The starting design is a 75-residue minibinder that lays its first and third helices against an AA1-like domain-containing protein from Pleosporales. All structures and outcomes here are computed, with nothing measured in a lab.

Target sequence: MQFSTILASTVLAFATGITAAPTPGQVTLRIFNDQSGINSEATIAADGKPNYITTIFANTAIGNAGFVGTSAQLVQFSDTTKCTLVNQNGWNWTIELDGRSKNFADLDGDVTKPIPTWIGGFTFQCSQA

Starting design: SEAEESAKLLQKVMDAAMKALKEGKTPEEAQKAAEKVAKENATKEQREIFKLAVNAFLSQYPGEPQDFEWDFSDS

Structure prediction before any mutation:
Amino acid sequence: MQFSTILASTVLAFATGITAAPTPGQVTLRIFNDQSGINSEATIAADGKPNYITTIFANTAIGNAGFVGTSAQLVQFSDTTKCTLVNQNGWNWTIELDGRSKNFADLDGDVTKPIPTWIGGFTFQCSQA
Amino acid sequence: SEAEESAKLLQKVMDAAMKALKEGKTPEEAQKAAEKVAKENATKEQREIFKLAVNAFLSQYPGEPQDFEWDFSDS
């Protein structure tokens, strides 16, 4: 219900838009562990805020198995989605994913064979237009 | 929940390994620090999970695969 004259007390379109603004787009990340054969997903808002992997993957197969993965994939996203997985464990390591050209990444740094990676110390953050 | 509590405990186990590495200790010493926290706080089932996670972490740091044995004999 819009109060037409009163937000006349405040610019009308503005007040309703703020409280009812569309939810930011969602992004779903799937983490795989190719050695165990498990995978699971977590969904976040694409609002630029960091999300700890230990929080968003708790109660998932990957989390219940200790937050170890070999690869990551965006499975719900838009063409403008841009995401990072950022290591918070004391050395700089950033894995970039985006909705246009790189929606999948190996998590390890070894080009000769996949090495399982503990991602429990990572954050996952996304933005989109 | 049990999953959230388990995740918090794993973070504590990993914090012990990270602290050892920041102090200049070897990956093997870091593993022993993590193992001690796990033995004091984790169930037998959790310890197996945590062993795999710690080995994965130490393989990232310093970039060679690590596969340390853990001693779970005090069950």
């Amino acid at each position: 219900m819009q109060f037409s004259t009163i937000l006349a007390s405040t610019v009308l379109a503005f007040a309703t838009g703020i409280t009812a603004a569309p939810t930011p787009g969602q992004v779903t990340l799937r983490i795989f562990n190719d050695q165990s054969g498990i995978n699971s997903e977590a969904t976040i808002a694409a609002d630029g805020k960091p999300n700890y992997i230990t929080t968003i993957f708790a109660n998932t197969a990957i989390g219940n198995a200790g937050f170890v993965g070999t690869s990551a994939q965006l499975v719900q996203f838009s063409d403008t989605t841009k995401c990072t997985l950022v290591n918070q464990n004391g050395w700089n390591w950033t894995i970039e994913l985006d909705g246009r050209s790189k929606n999948f990444a190996d998590l390890d740094g070894d080009v000769t064979k996949p090495i399982p990676t503990w991602i429990g110390g990572f954050t996952f953050q996304c933005s989109q237009a | 929940s049990e999953a959230e509590e388990s995740a918090k405990l794993l973070q504590k186990v990993m914090d012990a390994a990270m602290k050892a590495l920041k102090e200049g200790k070897t990956p093997e010493e870091a593993q022993k620090a993590a193992e001690k926290v796990a033995k004091e706080n984790a169930t037998k089932e959790q310890r197996e999970i945590f062993k795999l996670a710690v080995n994965a972490f130490l393989s990232q740091y310093p970039g060679e695969p690590q596969d340390f044995e853990w001693d779970f004999s005090d069950s």

The binder's Leu10, Met14, Ala53, Ala56 and Phe57 gather around target Trp118. Each new design mutates the working design, the best so far, and its mutations carry forward only if predicted binding improves.

## Design 1

Binder Ile49 rests on target Ala65, and binder Leu52 grazes target Val68. Is the Ile49Leu/Leu52Ile variant predicted to bind worse?

Prediction: Yes, worse. The new Leu49 still meets target Ala65, but position 52 has no stable contact. Both swaps preserve hydrophobicity, so side-chain shape probably matters.

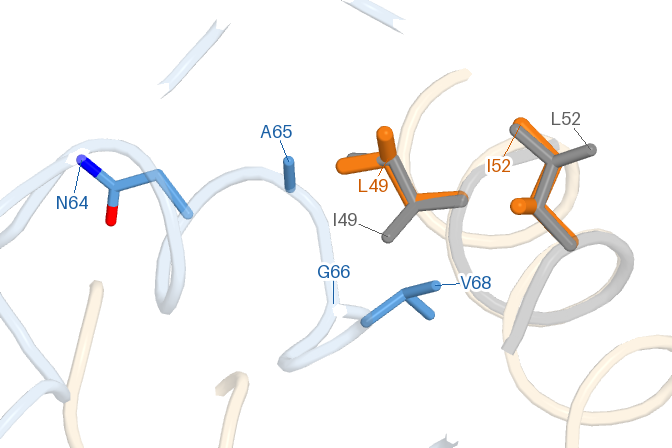
Ile49Leu/Leu52Ile near target Ala65 and Val68, with old side chains gray, new ones orange and target residues blue. Each close-up shows one of several predicted models, with close polar atoms joined by dashes; the description keeps to bonds found in a majority of the models.

## Design 2

Binder Leu10 lies against target Gly66 and Trp118, and binder Tyr61 against target Trp91. Is Leu10Phe/Tyr61Lys predicted to strengthen or weaken binding?

Prediction: Weaken it greatly, leaving no reliable placement on the target. Crowding at position 10 or losing the aromatic ring at 61 could be responsible.

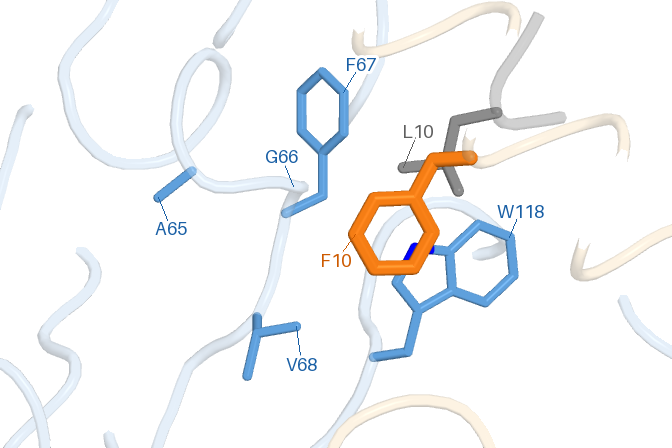
Leu10Phe beside target Gly66, Phe67 and Trp118.

## Design 3

Binder Glu4 brushes target Ala58, while binder Met14 contacts target Trp118. Is Glu4Leu/Met14Ile expected to increase affinity?

Prediction: Yes, an increase is expected, and this becomes the working design. Its Leu4 settles onto target Ala58, and its Ile14 keeps the tryptophan contact. Leucine plausibly suits alanine's methyl group better than charged glutamate does, though neither mutation is tested alone.

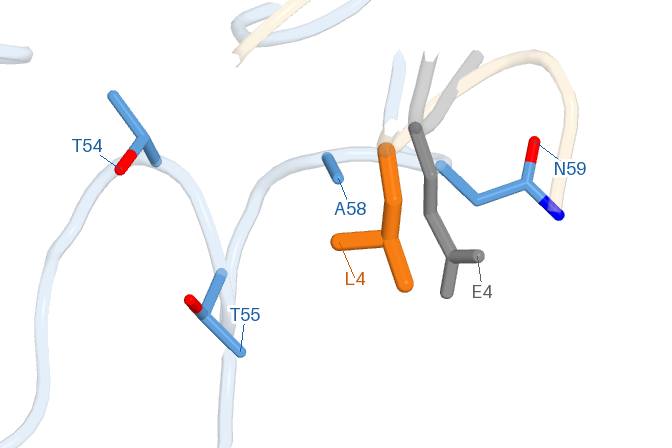
Glu4Leu beside target Ala58 and Asn59.

## Design 4

Binder Leu10 and Phe57 both meet target Trp118, and binder Gly63, in a loop, skims target Ile115. Would Leu10Val/Phe57Asn/Gly63Arg make the modelled binder hold on any differently?

Prediction: Yes, far more weakly, with no convincing complex. Shrinking two hydrophobic neighbours of the tryptophan is a likely cause, though the arginine may contribute.

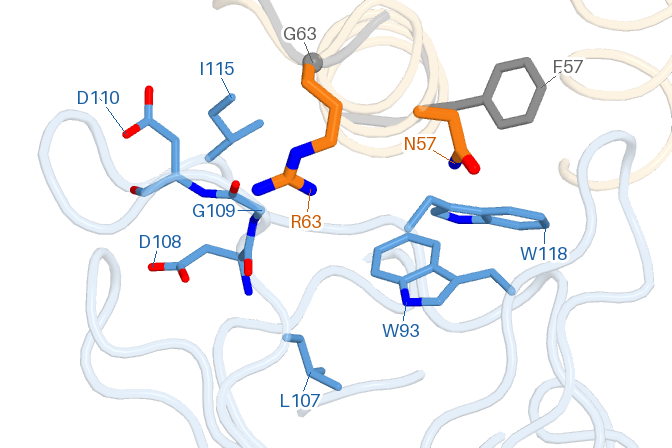
Phe57Asn/Gly63Arg overlaid on the earlier pose, near target Trp93, Ile115 and Trp118.

## Design 5

The ring of binder Phe57, on the third helix, leans on target Trp118. Is Phe57Leu likely to make the binder stickier?

Prediction: No, likely less sticky. The leucine only grazes target Asn89 and Trp118, and binder Pro65 loses its contact with target Ile115. Leucine apparently lacks the ring's reach and broad face.

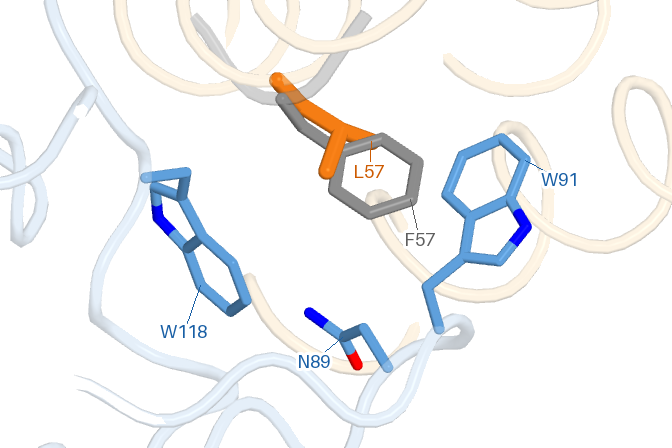
Phe57Leu among target Asn89, Trp91 and Trp118.

## Design 6

Binder Lys22 just reaches target Gly90, and binder Ala53 sits against target Trp118. Is Lys22Ile/Ala53Gln predicted to strengthen or weaken binding?

Prediction: Weaken it sharply, and the binder's placement becomes uncertain. Glutamine may be too large and polar for the space beside the tryptophan.

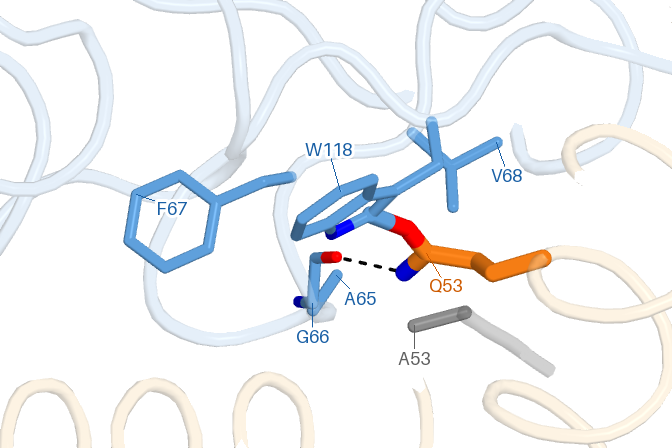
Ala53Gln near target Gly66, Val68 and Trp118.

## Design 7

Binder Gln31, on the second helix, has no lasting target contact, and binder Leu52 brushes target Val68. Binder Gln60 contacts target Trp93, Thr117 and Trp118, hydrogen-bonding to the last one's backbone. Is Gln31Ser/Leu52Tyr/Gln60Ser expected to increase affinity?

Prediction: Yes, and all three mutations join the working design. Its Tyr52 covers target Val68 and hydrogen-bonds to target Asn33 and Gln35, while its Ser60 retains only target Trp93. The tyrosine's ring and hydroxyl may outweigh the lost backbone bond, but their effect is not isolated.

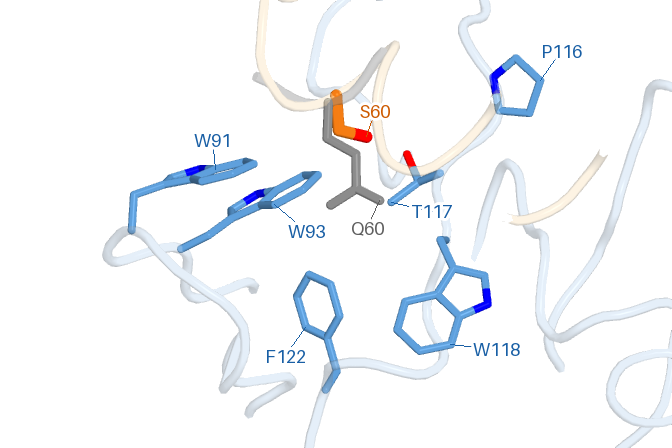
Gln60Ser near target Trp93, Thr117 and Trp118.

## Design 8

Binder Leu10, Ile49 and Ser60 touch target Trp118, Ala65 and Trp93, respectively. Is Leu10Met/Ile49Tyr/Ser60Tyr expected to raise affinity?

Prediction: No, a large decrease is expected. No dependable complex emerges, perhaps because two bulky tyrosines overfill sites that suit smaller residues.

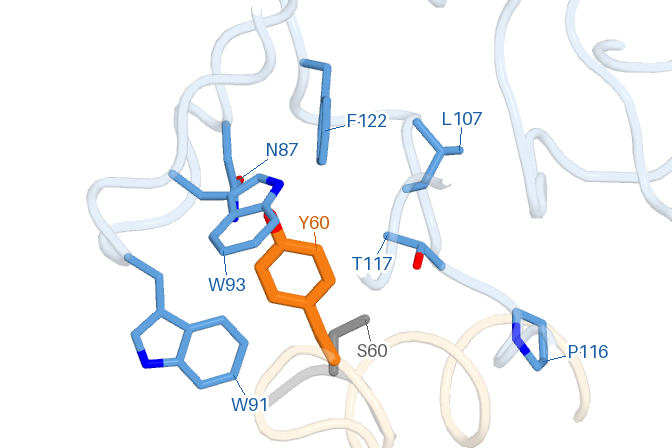
Ser60Tyr near target Trp91, Trp93 and Thr117.

## Design 9

Binder Ala7 rests on target Phe67. Binder Leu10 contacts target Gly66 and Trp118, which binder Ala53 now only skims. Would Ala7Ile/Leu10Arg/Ala53Gly change computed binding?

Prediction: Yes, it becomes much weaker, without a clear docking position. Arginine could bury a charge in a nonpolar patch, and glycine could loosen the third helix.

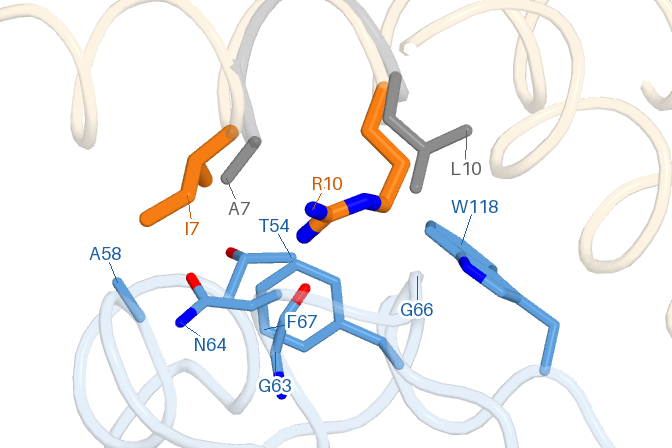
Ala7Ile/Leu10Arg overlaid on the earlier pose, near target Gly66, Phe67 and Trp118.

## Design 10

Binder Pro62, at the end of the third helix, makes no consistent target contact. Is Pro62Ala likely to make the binder stickier?

Prediction: Yes, likely stickier, so the working design takes it. The alanine has no stable contact either, but binder Met18 gains one with target Gly90. The benefit seems indirect, possibly because alanine suits a helix better than proline.

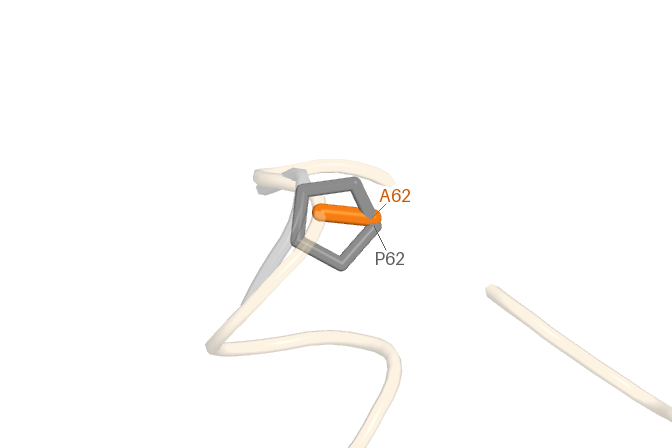
Pro62Ala, with no target residue near enough to draw.

## Design 11

Binder Ser59 lightly touches target Ile115 and Pro116. Is the Ser59Thr variant predicted to bind worse?

Prediction: No, about equally, so serine stays. Threonine sits more fully against target Ile115, but its extra methyl group seems to add little.

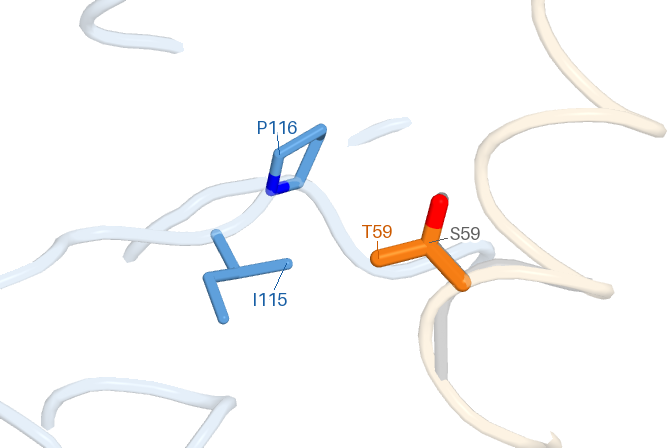
Ser59Thr beside target Ile115 and Pro116.

## Design 12

Binder Ala3 nestles against target Ala58 and Asn59, while binder Asp15 has no regular target partner. Is Ala3Val/Asp15Phe predicted to strengthen or weaken binding?

Prediction: Weaken it greatly. The valine keeps only target Ala58, the phenylalanine merely brushes target Asn89, and binder Met18 loses target Gly90. The first helix may shift, though these modest changes hardly explain so large a drop.

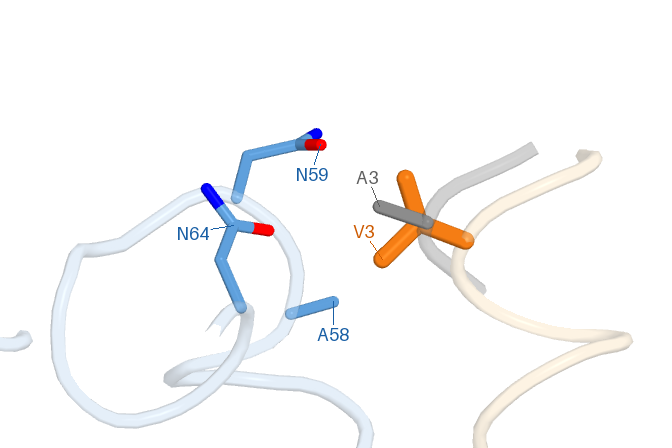
Ala3Val beside target Ala58, Asn59 and Asn64.

## Design 13

Binder Ile14 and Ala53 adjoin target Trp118, and binder Met18 spans target Asn89, Gly90 and Trp91. Is Ile14Val/Met18Ser/Ala53Leu expected to increase affinity?

Prediction: No, a steep decrease is expected, with no trustworthy bound arrangement. The first two mutations remove nonpolar surface, while leucine may crowd position 53, as suspected for glutamine.

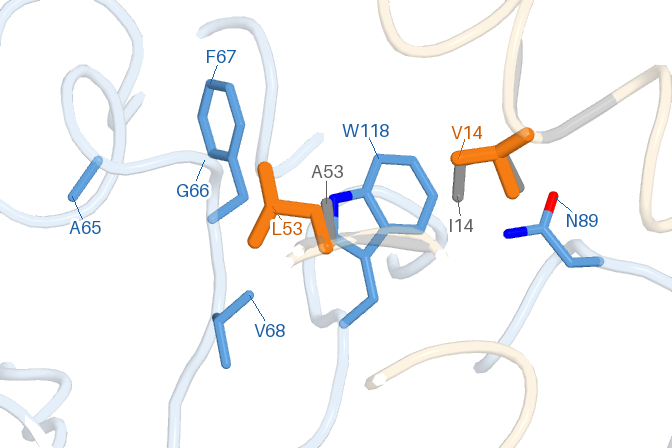
Ile14Val/Ala53Leu overlaid on the earlier pose, near target Val68, Asn89 and Trp118.

## Design 14

Binder Leu10 meets target Gly66 and Trp118, and binder Met18 the target's Asn89 loop. Binder Ala56 tucks among target Val68, Pro116, Thr117 and Trp118. Would Leu10Pro/Met18Phe/Ala56Arg leave modelled binding any different?

Prediction: Yes, far weaker, and the binder finds no definite seat. Proline probably disrupts the first helix, and arginine seems too big for alanine's niche.

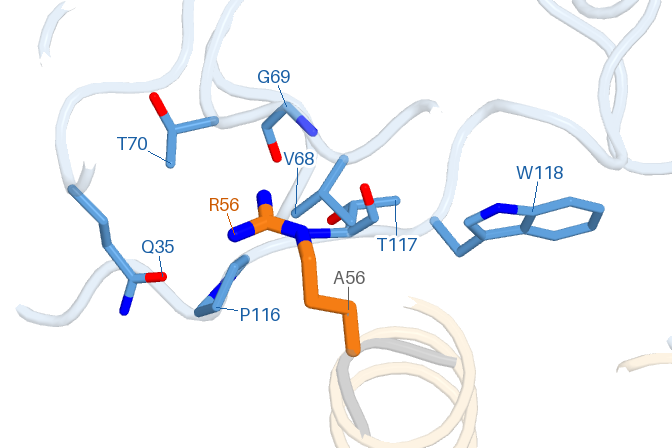
Ala56Arg overlaid on the earlier pose, near target Val68, Pro116, Thr117 and Trp118.

## Design 15

Binder Met18 lies along target Asn89, Gly90 and Trp91. Is Met18Arg likely to make the binder stickier?

Prediction: No, likely unchanged, and methionine stays. Arginine keeps only target Asn89, while binder Ala7, Ala56 and Ser60 lose target Thr54, Thr117 and Trp93, respectively. Those contacts may be dispensable, or arginine's long chain may partly stand in for methionine.

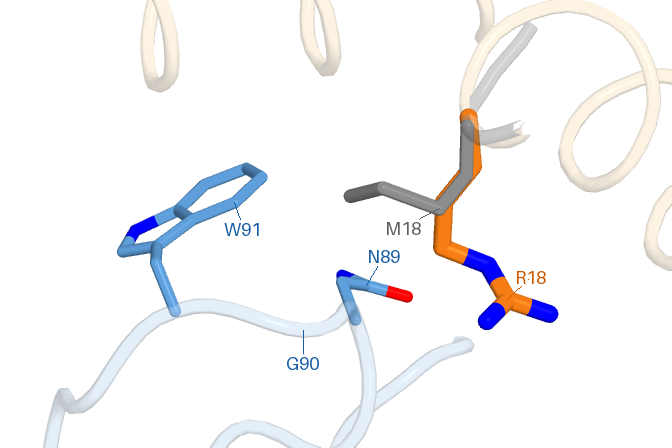
Met18Arg beside target Asn89, Gly90 and Trp91.

## Design 16

Binder Ile14 presses on target Trp118, and binder Glu64, in a loop, grazes target Ile115. Is the Ile14Leu/Glu64Leu variant predicted to bind worse?

Prediction: Yes, much worse, with no credible docking. Leucine's branching may fit poorly where methionine and isoleucine both serve, or losing the loop's charge may matter.

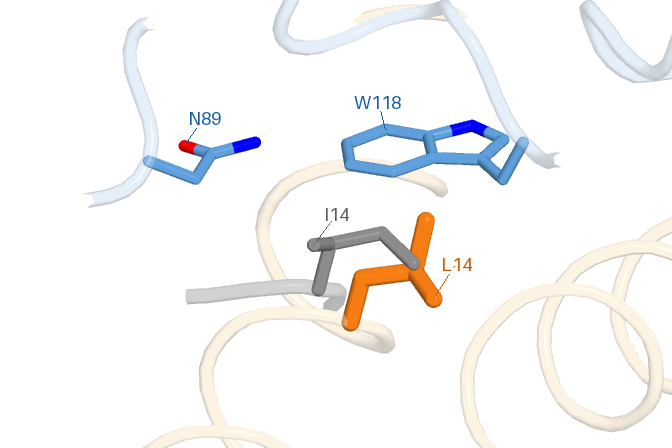
Ile14Leu beside target Asn89 and Trp118.

## Design 17

Binder Ala3 touches target Ala58 and Asn59, binder Tyr52 hydrogen-bonds to target Asn33 and Gln35, and binder Ala56 sits by target Val68 and Trp118. Is Ala3Glu/Tyr52Ser/Ala56Ser predicted to strengthen or weaken binding?

Prediction: Weaken it severely, leaving the bound position unresolved. Serine probably cannot reach tyrosine's partners, and polar groups may be unwelcome at both alanine sites.

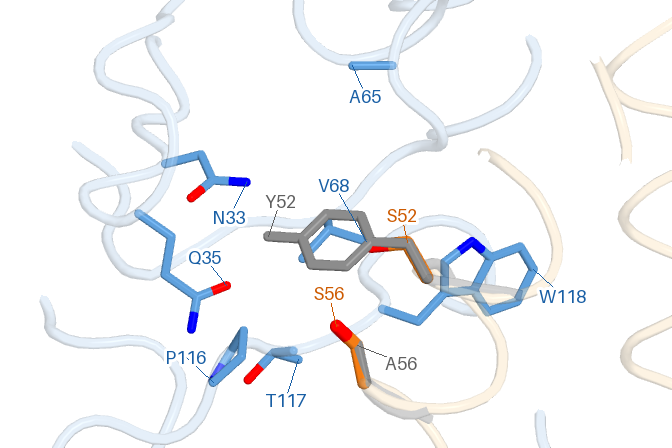
Tyr52Ser/Ala56Ser overlaid on the earlier pose, near target Asn33, Gln35, Val68 and Trp118.

## Design 18

Binder Ala3 contacts target Ala58 and Asn59, and binder Phe57 now meets target Asn89, Trp91 and Trp118. Is Ala3Asp/Phe57Ile expected to increase affinity?

Prediction: No, a large decrease is expected, without a well-defined complex. Losing the ring likely hurts, as with Phe57Leu, and aspartate's charge may add to the cost.

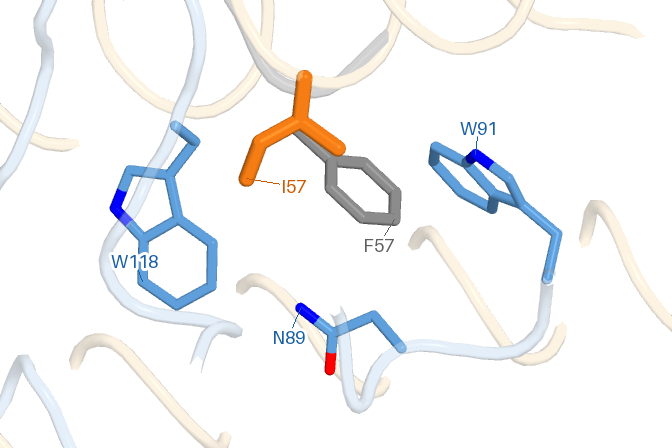
Phe57Ile overlaid on the earlier pose, near target Asn89, Trp91 and Trp118.

## Design 19

Binder Leu10 bridges target Gly66 and Trp118, while binder Glu64 skims target Ile115. Would Leu10Pro/Glu64Met alter computed binding?

Prediction: Yes, it becomes far weaker, and the binder cannot be placed reliably. Proline likely distorts the helix and sacrifices leucine's packing, although position 64 could share the blame.

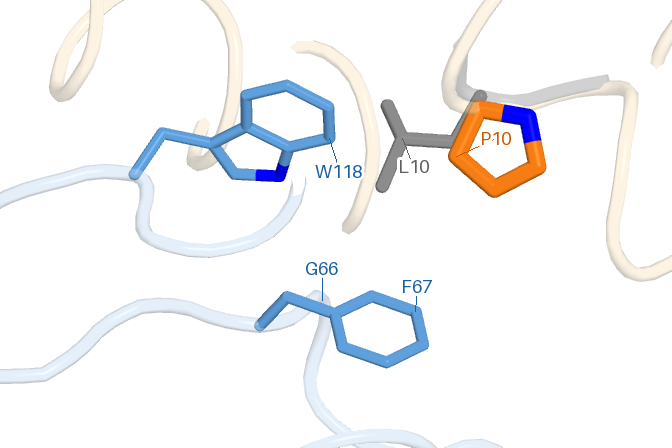
Leu10Pro overlaid on the earlier pose, near target Gly66, Phe67 and Trp118.

## What the target wants

Design 10 is the best overall. It carries Glu4Leu/Met14Ile/Gln31Ser/Leu52Tyr/Gln60Ser/Pro62Ala and is predicted to bind far better than the start, with a confidently modelled interface.

Final design: SEALESAKLLQKVIDAAMKALKEGKTPEEASKAAEKVAKENATKEQREIFKYAVNAFLSSYAGEPQDFEWDFSDS

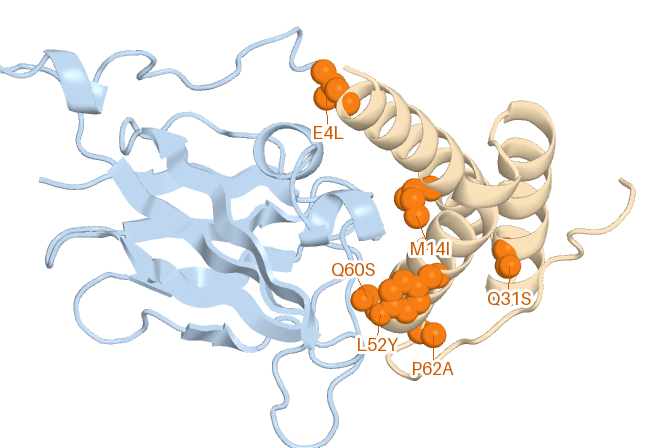
The final complex, with the target pale blue, the binder pale orange and side chains that differ from the start as orange spheres.

The predictions favor a close hydrophobic fit around target Trp118, with aliphatic Leu10 and Ile14, small Ala53 and Ala56, and aromatic Phe57 on the binder. Of these, only Phe57 is tested alone.

Around that core, they favor small residues at binder positions 3 and 7, nonpolar ones at 4 and 49, a tyrosine at 52 that reaches target Asn33 and Gln35, and alanine over proline at 62. In the final model, binder Gln11 also hydrogen-bonds to target Asn89, and binder Ser60 and Tyr61 meet target Trp93 and Trp91, respectively. The binder tolerates arginine at 18 and threonine at 59.

The predictions argue against removing the ring at binder position 57. Less certainly, because these mutations come in combinations, they also disfavor replacing binder Leu10, enlarging positions 3, 53 or 56, and putting charge or proline into the core.